Interviewer: The target is a bacterial molybdopterin synthase sulfur carrier subunit: MWVKVKFFASLRELMNRADARVELPEGGSVEDVWLAASDGREKPANVLAAVNMEYVDFSAPVRDGDEVAFFPPVTGG

The starting binder is an antibody Fv: VH: EVKLQESGGGLVQPGGSLKLSCATSGFTFGDYTMYWVRQTPEKRLEWVAYIWPYGLGDYYPDTVKGRFTISRDNAKNTLYLQMSRLKSEDTAMYYCAREELGYGLDYWGQGTTVTVSS VL: DIVLTQSPSSLSASLGDTITITCHASQNVGSFLSWYQQKPGNIPKLLIYKASNLYTGVPSRFSGSGSGTGFTLTISSLQPEDIATYYCQQLKSRSKTFGGGTKLEIK

Computed backbone of the complex, before any changes:
Amino acid sequence: MWVKVKFFASLRELMNRADARVELPEGGSVEDVWLAASDGREKPANVLAAVNMEYVDFSAPVRDGDEVAFFPPVTGG
Amino acid sequence: EVKLQESGGGLVQPGGSLKLSCATSGFTFGDYTMYWVRQTPEKRLEWVAYIWPYGLGDYYPDTVKGRFTISRDNAKNTLYLQMSRLKSEDTAMYYCAREELGYGLDYWGQGTTVTVSS
Amino acid sequence: DIVLTQSPSSLSASLGDTITITCHASQNVGSFLSWYQQKPGNIPKLLIYKASNLYTGVPSRFSGSGSGTGFTLTISSLQPEDIATYYCQQLKSRSKTFGGGTKLEIK
Repeated sequence: MWVKVKFFASLRELMNRADARVELPEGGSVEDVWLAASDGREKPANVLAAVNMEYVDFSAPVRDGDEVAFFPPVTGG
Repeated sequence: EVKLQESGGGLVQPGGSLKLSCATSGFTFGDYTMYWVRQTPEKRLEWVAYIWPYGLGDYYPDTVKGRFTISRDNAKNTLYLQMSRLKSEDTAMYYCAREELGYGLDYWGQGTTVTVSS
Repeated sequence: DIVLTQSPSSLSASLGDTITITCHASQNVGSFLSWYQQKPGNIPKLLIYKASNLYTGVPSRFSGSGSGTGFTLTISSLQPEDIATYYCQQLKSRSKTFGGGTKLEIK
């Protein structure tokens, strides 16, 4: 399956890219998408995720054609 | 320091139009999801639109869908709400707000009042 | 849309009391729930994010708990400045609905 990935804010700098397209076996999770899109980079603490504009946990399933967004941890105001 | 300031509210007749603006400063505007939230005379809070950064989309409740349009101008650090076919139930204080991604709305403007009355 | 039901709609309590306010979601929102305080005449301010985390500058007498469909805001050692209306909001779904509010008065 193919999944479209978007990185927000400071994650764009960390990943040296704004977006990616990743191919995964069916039955993958958001965590699998992170590993594929980050080339196995350790996830920073408190990174958030969304699938098709809906916030989800990293255990959430993804499907072919989904758009997955990743958001950096907040430093607090 | 983060600042949000709304403008463009006023008194309009039913069926009329208004365009609200929200001038922002003190943060990288283009990286944030931005909202319009209204507070009714009964003190209910209602989200009326939000817009994701990077061209990722916008969303509306059914109560305003087709009548309201949110937009952003990242070069001017300004958020807009175009309101059309206004109804008396649209009477409210309209706030501009920033979503700290997944955390909720951490900065709010002072609001601008919209009154729809014949 | 996910409906958030707050209880009670209003509450009167004494200085020094501990009070709880509940927010029930009609569907599972995970931990994507925030709490706001709006003092009379003021704009709303974020208190709690991700169900249980205090926003910067919020006194530790405020706490949040819950996940899924049931959430609680607790205020201990009530102070005069806690007179406000409290709102919950879910951010899980594309519809970012708010609760109806709980008005707190201190007698």

Where do they meet?

Designer: Heavy CDR-H2 covers target F8, M53 and F71, near K6 and R12. CDR-H3 and the light chain surround target Y55 and reach the tail around V74 and G77. Numbering runs sequentially along each chain, and residues not marked heavy or light are the target's. All structures and outcomes here are model predictions, not experimental findings.

Interviewer: Heavy D31, in CDR-H1, rests against A9. Does heavy D31Y hurt or help binding?

Designer: Neither, by prediction. Tyrosine still touches only A9, so its ring apparently adds little. The starting design remains the running best.

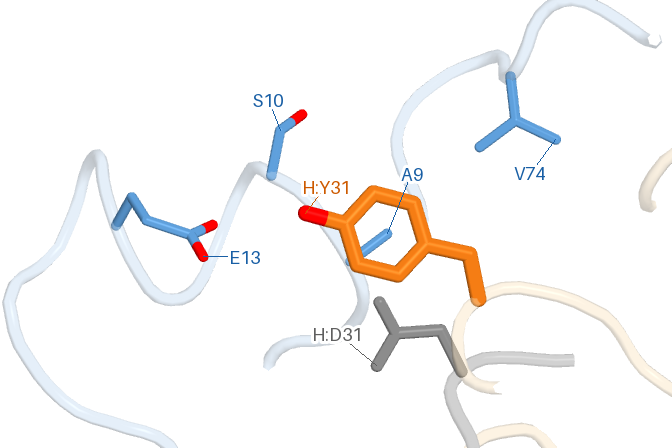
Heavy D31Y, with the old side chain gray, the new one orange, and target A9, S10, E13 and V74 blue. The close-ups each come from a single predicted structure, whose polar contacts are dashed; the text follows the consensus of the predictions, so the two can differ.

Interviewer: Heavy W52 contacts F8, M53 and F71, heavy E100 meets V74, and light K96 grazes M53 and Y55. Would you expect heavy W52L, heavy E100N and light K96V to loosen the hold?

Designer: Yes, the modelled hold loosens. Leucine keeps only M53, asparagine stays on V74, and valine has no stable contact. Losing tryptophan's broad aromatic face is a plausible cause, though the replacements aren't separated.

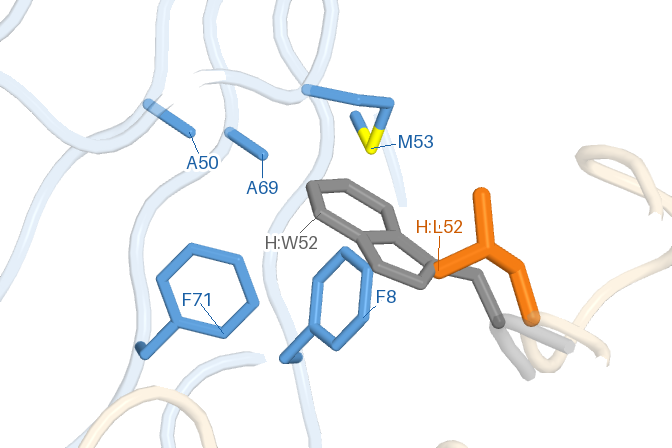
Heavy W52L beside target F8, M53 and F71.

Interviewer: The backbone of heavy G102 hydrogen-bonds to Y55, light F32 lies against Y55 and V56, and heavy D58 has no lasting contact. What is expected of heavy D58E, heavy G102P and light F32Y?

Designer: Likely impaired binding relative to the running best. The mutant has no reliable placement, so its contacts can't be read. Proline restricts the backbone and lacks an amide hydrogen, which might disturb CDR-H3, but any of the three could be responsible.

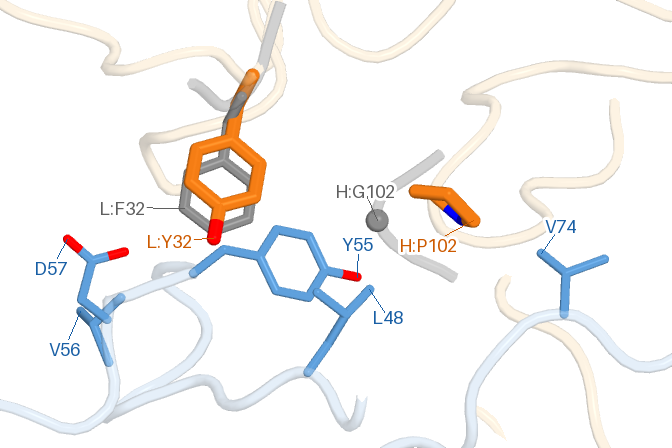
Light F32Y and heavy G102P with target Y55, V56 and D57.

Interviewer: Heavy D31 touches A9, heavy P53 touches F8, and light F32 covers Y55 and V56. Do heavy D31E, heavy P53I and light F32I push affinity up or down?

Designer: Far down, in the prediction. No dependable arrangement emerges. Reshaping two packing sites at once may be too much, though I can't apportion the loss.

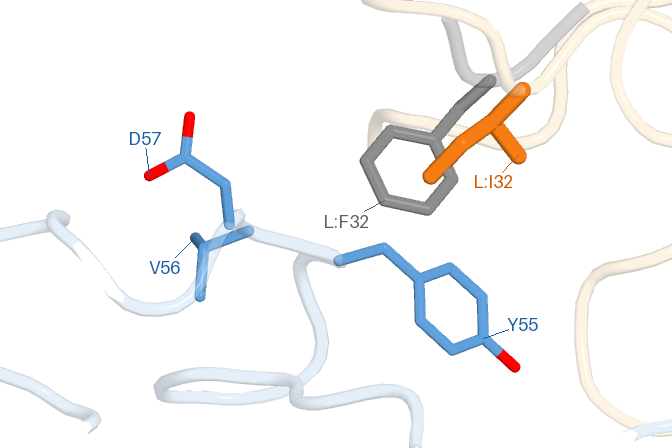
Light F32I near target Y55, V56 and D57.

Interviewer: Heavy L101, in CDR-H3, nestles against F8 and F71. Is the heavy L101K mutant a poorer binder than the running best?

Designer: No, it is predicted to be about equivalent, and leucine stays. Lysine contacts P72 instead. Heavy G102 loses its bond to Y55, while heavy Y50 and heavy W52 gain packing, so the changes may balance.

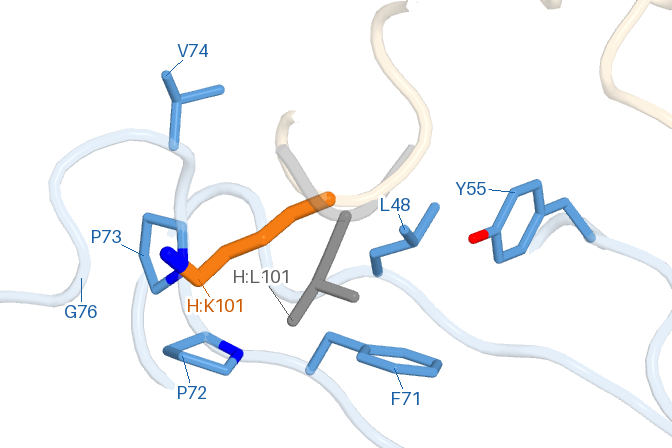
Heavy L101K among target F71, P72 and V74.

Interviewer: In the same loop, heavy Y103 leans on V74. Does heavy Y103R hurt or help?

Designer: It helps predicted binding greatly, and this mutant becomes the running best. Arginine keeps V74, adds packing against L48 and P73, and hydrogen-bonds to the backbone of N46 and P72. It probably suits this spot because its long stem can lie along nonpolar residues while its tip donates hydrogen bonds to exposed carbonyls.

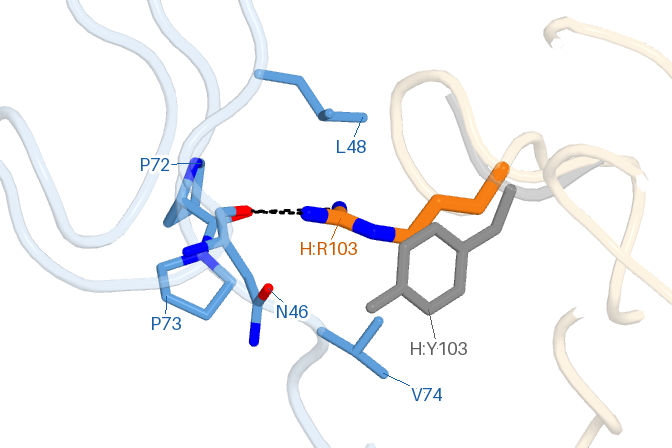
Heavy Y103R with target N46, L48, P72, P73 and V74.

Interviewer: Heavy L56, in CDR-H2, now touches K6, F8 and M53. Would heavy L56D loosen the hold?

Designer: Yes, the computed hold weakens. Aspartate forms salt bridges with K6 and R12 and keeps F8, but leaves M53. Heavy R103 also loses its bond to P72. Here the new charge pairs apparently don't repay the lost contacts.

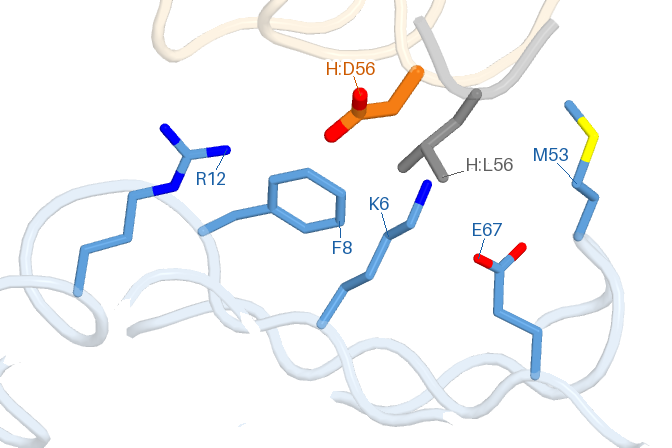
Heavy L56D near target K6, F8, R12 and M53.

Interviewer: Heavy L101 currently reaches F8, F71 and P72. What is the expected outcome of heavy L101V?

Designer: Binding is likely impaired. Valine keeps F71 and finds L48, but gives up F8 and P72. Since the longer lysine is tolerated in the starting design, reach may matter more here than hydrophobicity alone.

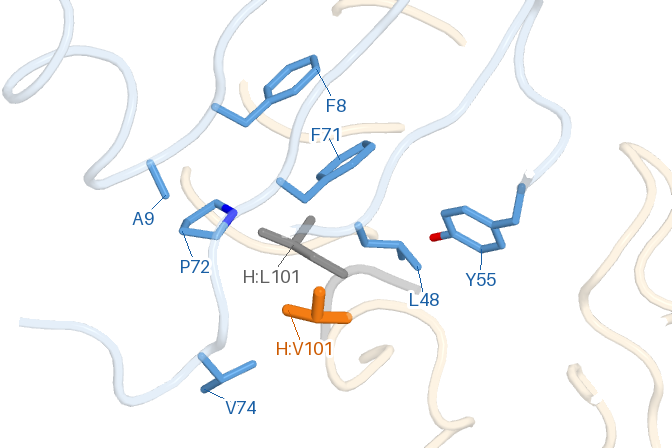
Heavy L101V among target F8, L48, F71 and P72.

Interviewer: Heavy Y54, in CDR-H2, lies against F8 and R12 and hydrogen-bonds to the A9 backbone. Which way does heavy Y54R move affinity?

Designer: Sharply down, as modelled. Arginine pairs with D19, but abandons tyrosine's contacts and sits close to the positive K6. Lost ring packing and charge repulsion probably both contribute.

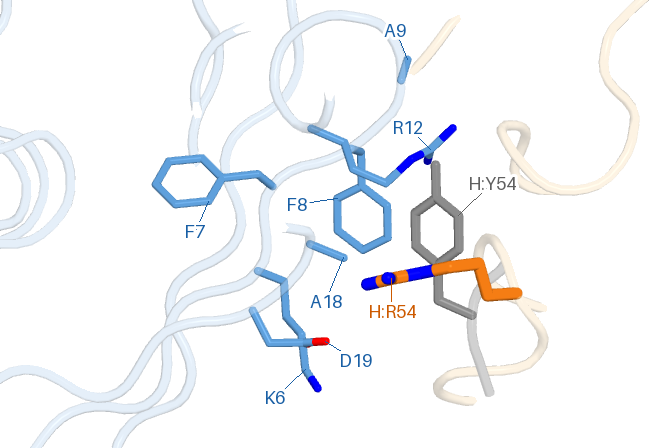
Heavy Y54R with target K6, F8, R12 and D19.

Interviewer: Heavy W52 spans F8, M53, Y55 and F71, heavy P53 meets F8, and light K50 meets L48. Do heavy W52Y, heavy P53K and light K50L make a poorer binder?

Designer: Yes, a far poorer one is predicted, with no trustworthy binding geometry. A smaller ring and an added positive charge near K6 and R12 are both suspects, but neither is isolated.

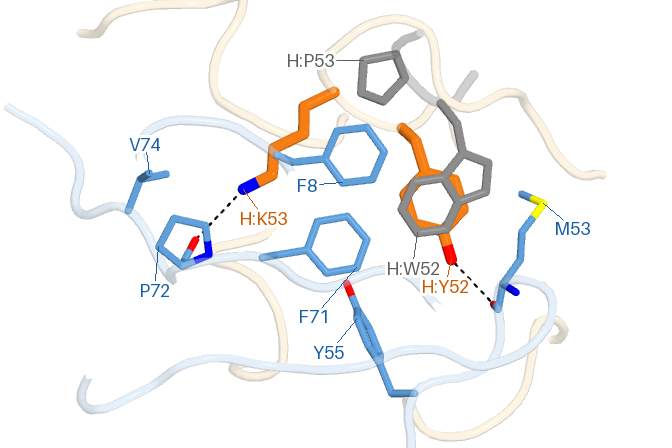
Heavy W52Y and heavy P53K beside target F8, M53, Y55 and F71.

Interviewer: Heavy G30, in CDR-H1, has no consistent contact with the target. Does heavy G30T hurt or help?

Designer: It hurts predicted binding. Threonine makes no stable contact either. Packing shifts around heavy W52, and heavy R103 loses its bond to P72, but nothing local explains the result.

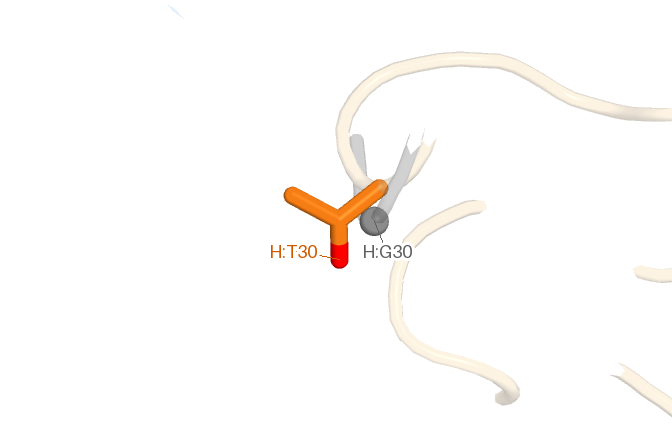
Heavy G30T, with no target residue near enough to draw.

Interviewer: Back to heavy Y54, with its contacts to F8, A9 and R12. Would you expect heavy Y54H to loosen the hold?

Designer: Yes, the predicted hold loosens greatly. Histidine touches and hydrogen-bonds to R12, but loses F8 and the A9 bond, and heavy W52 also comes off F8. The smaller, more polar ring seems a poor substitute for tyrosine's surface.

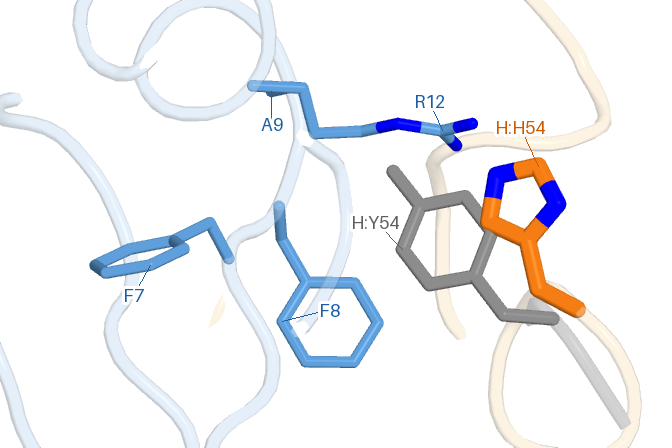
Heavy Y54H near target F8, A9 and R12.

Interviewer: Heavy G30 stands clear of the target, heavy P53 touches F8, and heavy E100 touches V74. What do you expect from heavy G30T, heavy P53D and heavy E100L together?

Designer: Likely improved binding, and all three enter the running best. The threonine backbone hydrogen-bonds to R12, aspartate forms salt bridges with K6 and R12 while keeping F8, and leucine rests on V74. Heavy D31 also pairs with R12. Acid facing basic residues and leucine facing valine both make chemical sense, but no single replacement can take the credit, and heavy G30T alone is unfavorable.

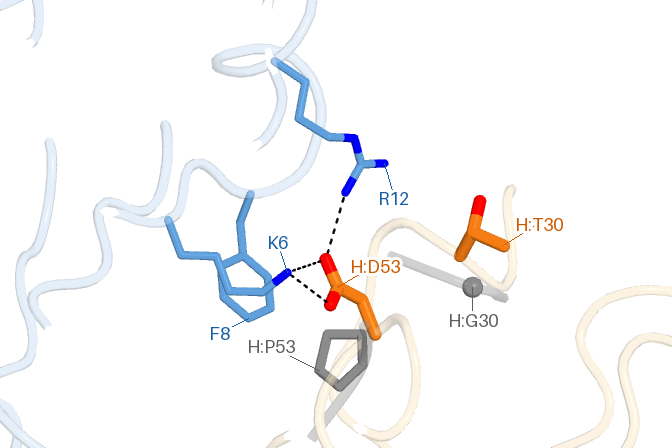
Heavy P53D and heavy G30T with target K6, F8 and R12.

Interviewer: Light F32, in CDR-L1, still covers Y55 and V56. In your opinion, does light F32G push affinity up or down?

Designer: Down, by a large predicted margin. Glycine keeps neither contact. Light L91 and heavy G102 also lose their contacts with Y55, which suggests that the phenyl ring both packs against the target and organizes its neighbors.

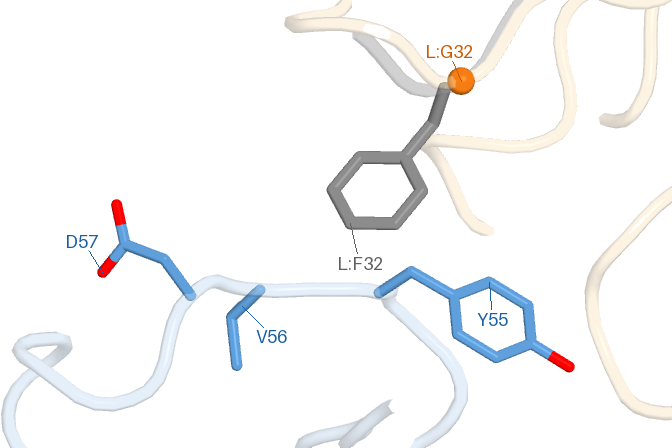
Light F32G beside target Y55, V56 and D57.

Interviewer: In the present running best, heavy L56 has no persistent target contact. Is heavy L56D a poorer binder on this background?

Designer: No, it is predicted to be better, and it becomes the running best. Aspartate lies against K6 and forms a salt bridge with it, while heavy W52 gains E67 and heavy Y54 gains packing on R12. Earlier, this replacement removes a leucine that is in contact. Now there is little packing to sacrifice, which probably explains the reversal.

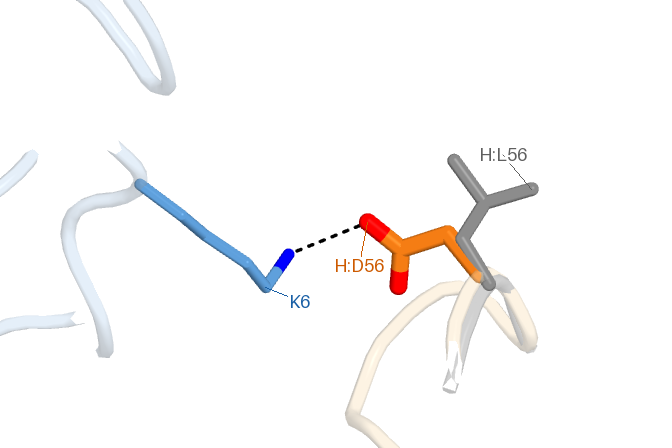
Heavy L56D beside target K6.

Interviewer: Heavy Y54 now rests on R12 and hydrogen-bonds to it. Does heavy Y54W hurt or help?

Designer: Neither, as computed, so tyrosine stays. Tryptophan keeps the R12 packing without the hydrogen bond. Taken with arginine and histidine on the earlier background, this suggests that a large aromatic surface matters more than that bond.

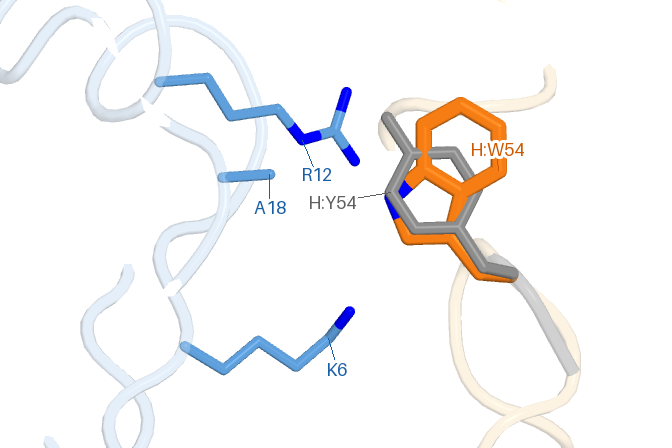
Heavy Y54W with target K6, R12 and A18.

Interviewer: Heavy W52 contacts K6, F8, M53, E67 and A69, heavy G57 just brushes M53, and light F32 covers Y55 and V56. Would heavy W52F, heavy G57W and light F32L loosen the hold?

Designer: Yes, severely, according to the prediction, and the mutant can't be placed with confidence. Two well-packed side chains shrink while a glycine becomes bulky, and any of these changes could spoil the fit.

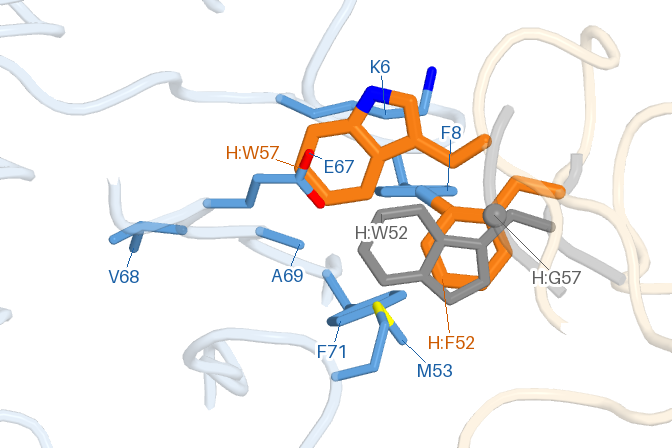
Heavy W52F and heavy G57W near target K6, F8, M53, E67 and A69.

Interviewer: Light Y55, in CDR-L2, touches the target's terminal G77. What is the expected outcome of light Y55F?

Designer: Binding is likely comparable, and the running best is unchanged. Phenylalanine makes no lasting contact, but light T56 gains a hydrogen bond to the G77 backbone. The glycine tail may be flexible enough to switch partners.

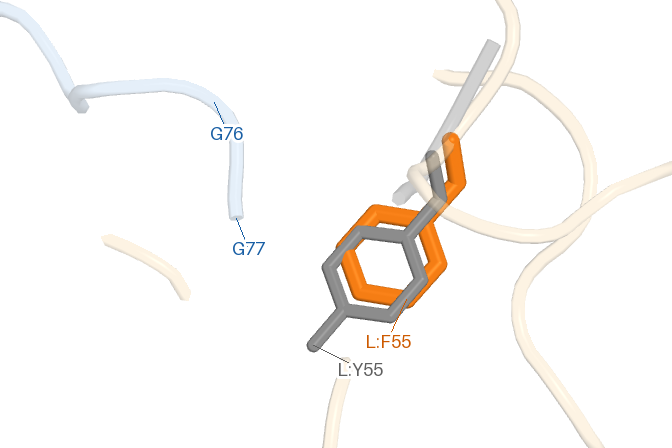
Light Y55F beside target G76 and G77.

Interviewer: Which design is best overall?

Designer: The one carrying heavy G30T, heavy P53D, heavy L56D, heavy E100L and heavy Y103R, with the light chain unchanged. It is predicted to bind far better than the start, through a confidently modelled interface. Its sequence is: VH: EVKLQESGGGLVQPGGSLKLSCATSGFTFTDYTMYWVRQTPEKRLEWVAYIWDYGDGDYYPDTVKGRFTISRDNAKNTLYLQMSRLKSEDTAMYYCARELLGRGLDYWGQGTTVTVSS VL: DIVLTQSPSSLSASLGDTITITCHASQNVGSFLSWYQQKPGNIPKLLIYKASNLYTGVPSRFSGSGSGTGFTLTISSLQPEDIATYYCQQLKSRSKTFGGGTKLEIK

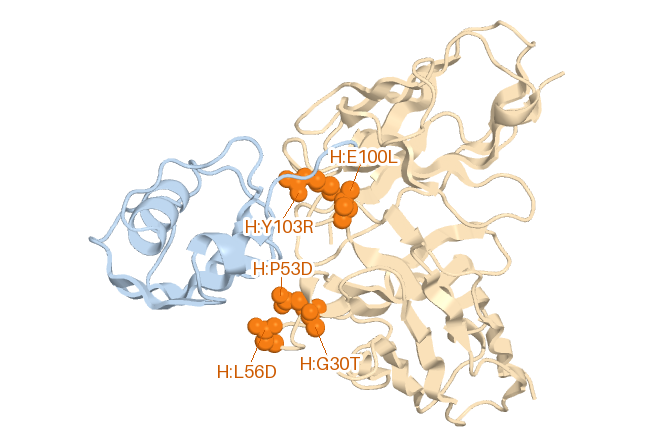
The final complex, with the target pale blue, the binder pale orange, and side chains that differ from the start as orange spheres.

Interviewer: So what does this target want from a binder?

Designer: The predictions most clearly favor arginine at heavy 103, reaching the backbone of N46 and P72 while packing along L48, P73 and V74. They also favor acidic residues facing K6 and R12. Aspartate at heavy 53 has support only together with threonine at heavy 30 and leucine at heavy 100, and aspartate at heavy 56 helps only once that trio is present.

For packing, they favor a large aromatic at heavy 54 against R12, phenylalanine at light 32 over Y55 and V56, and a side chain with leucine's reach at heavy 101. Tryptophan at heavy 52, over F8 and M53, looks worth keeping, though that evidence comes from combined replacements. Heavy E99, heavy G102 and light K92 supply hydrogen bonds to target Y55.

The predictions argue against shrinking those packing residues, bringing positive charge near K6, or assuming that a salt bridge will repay the loss of existing packing.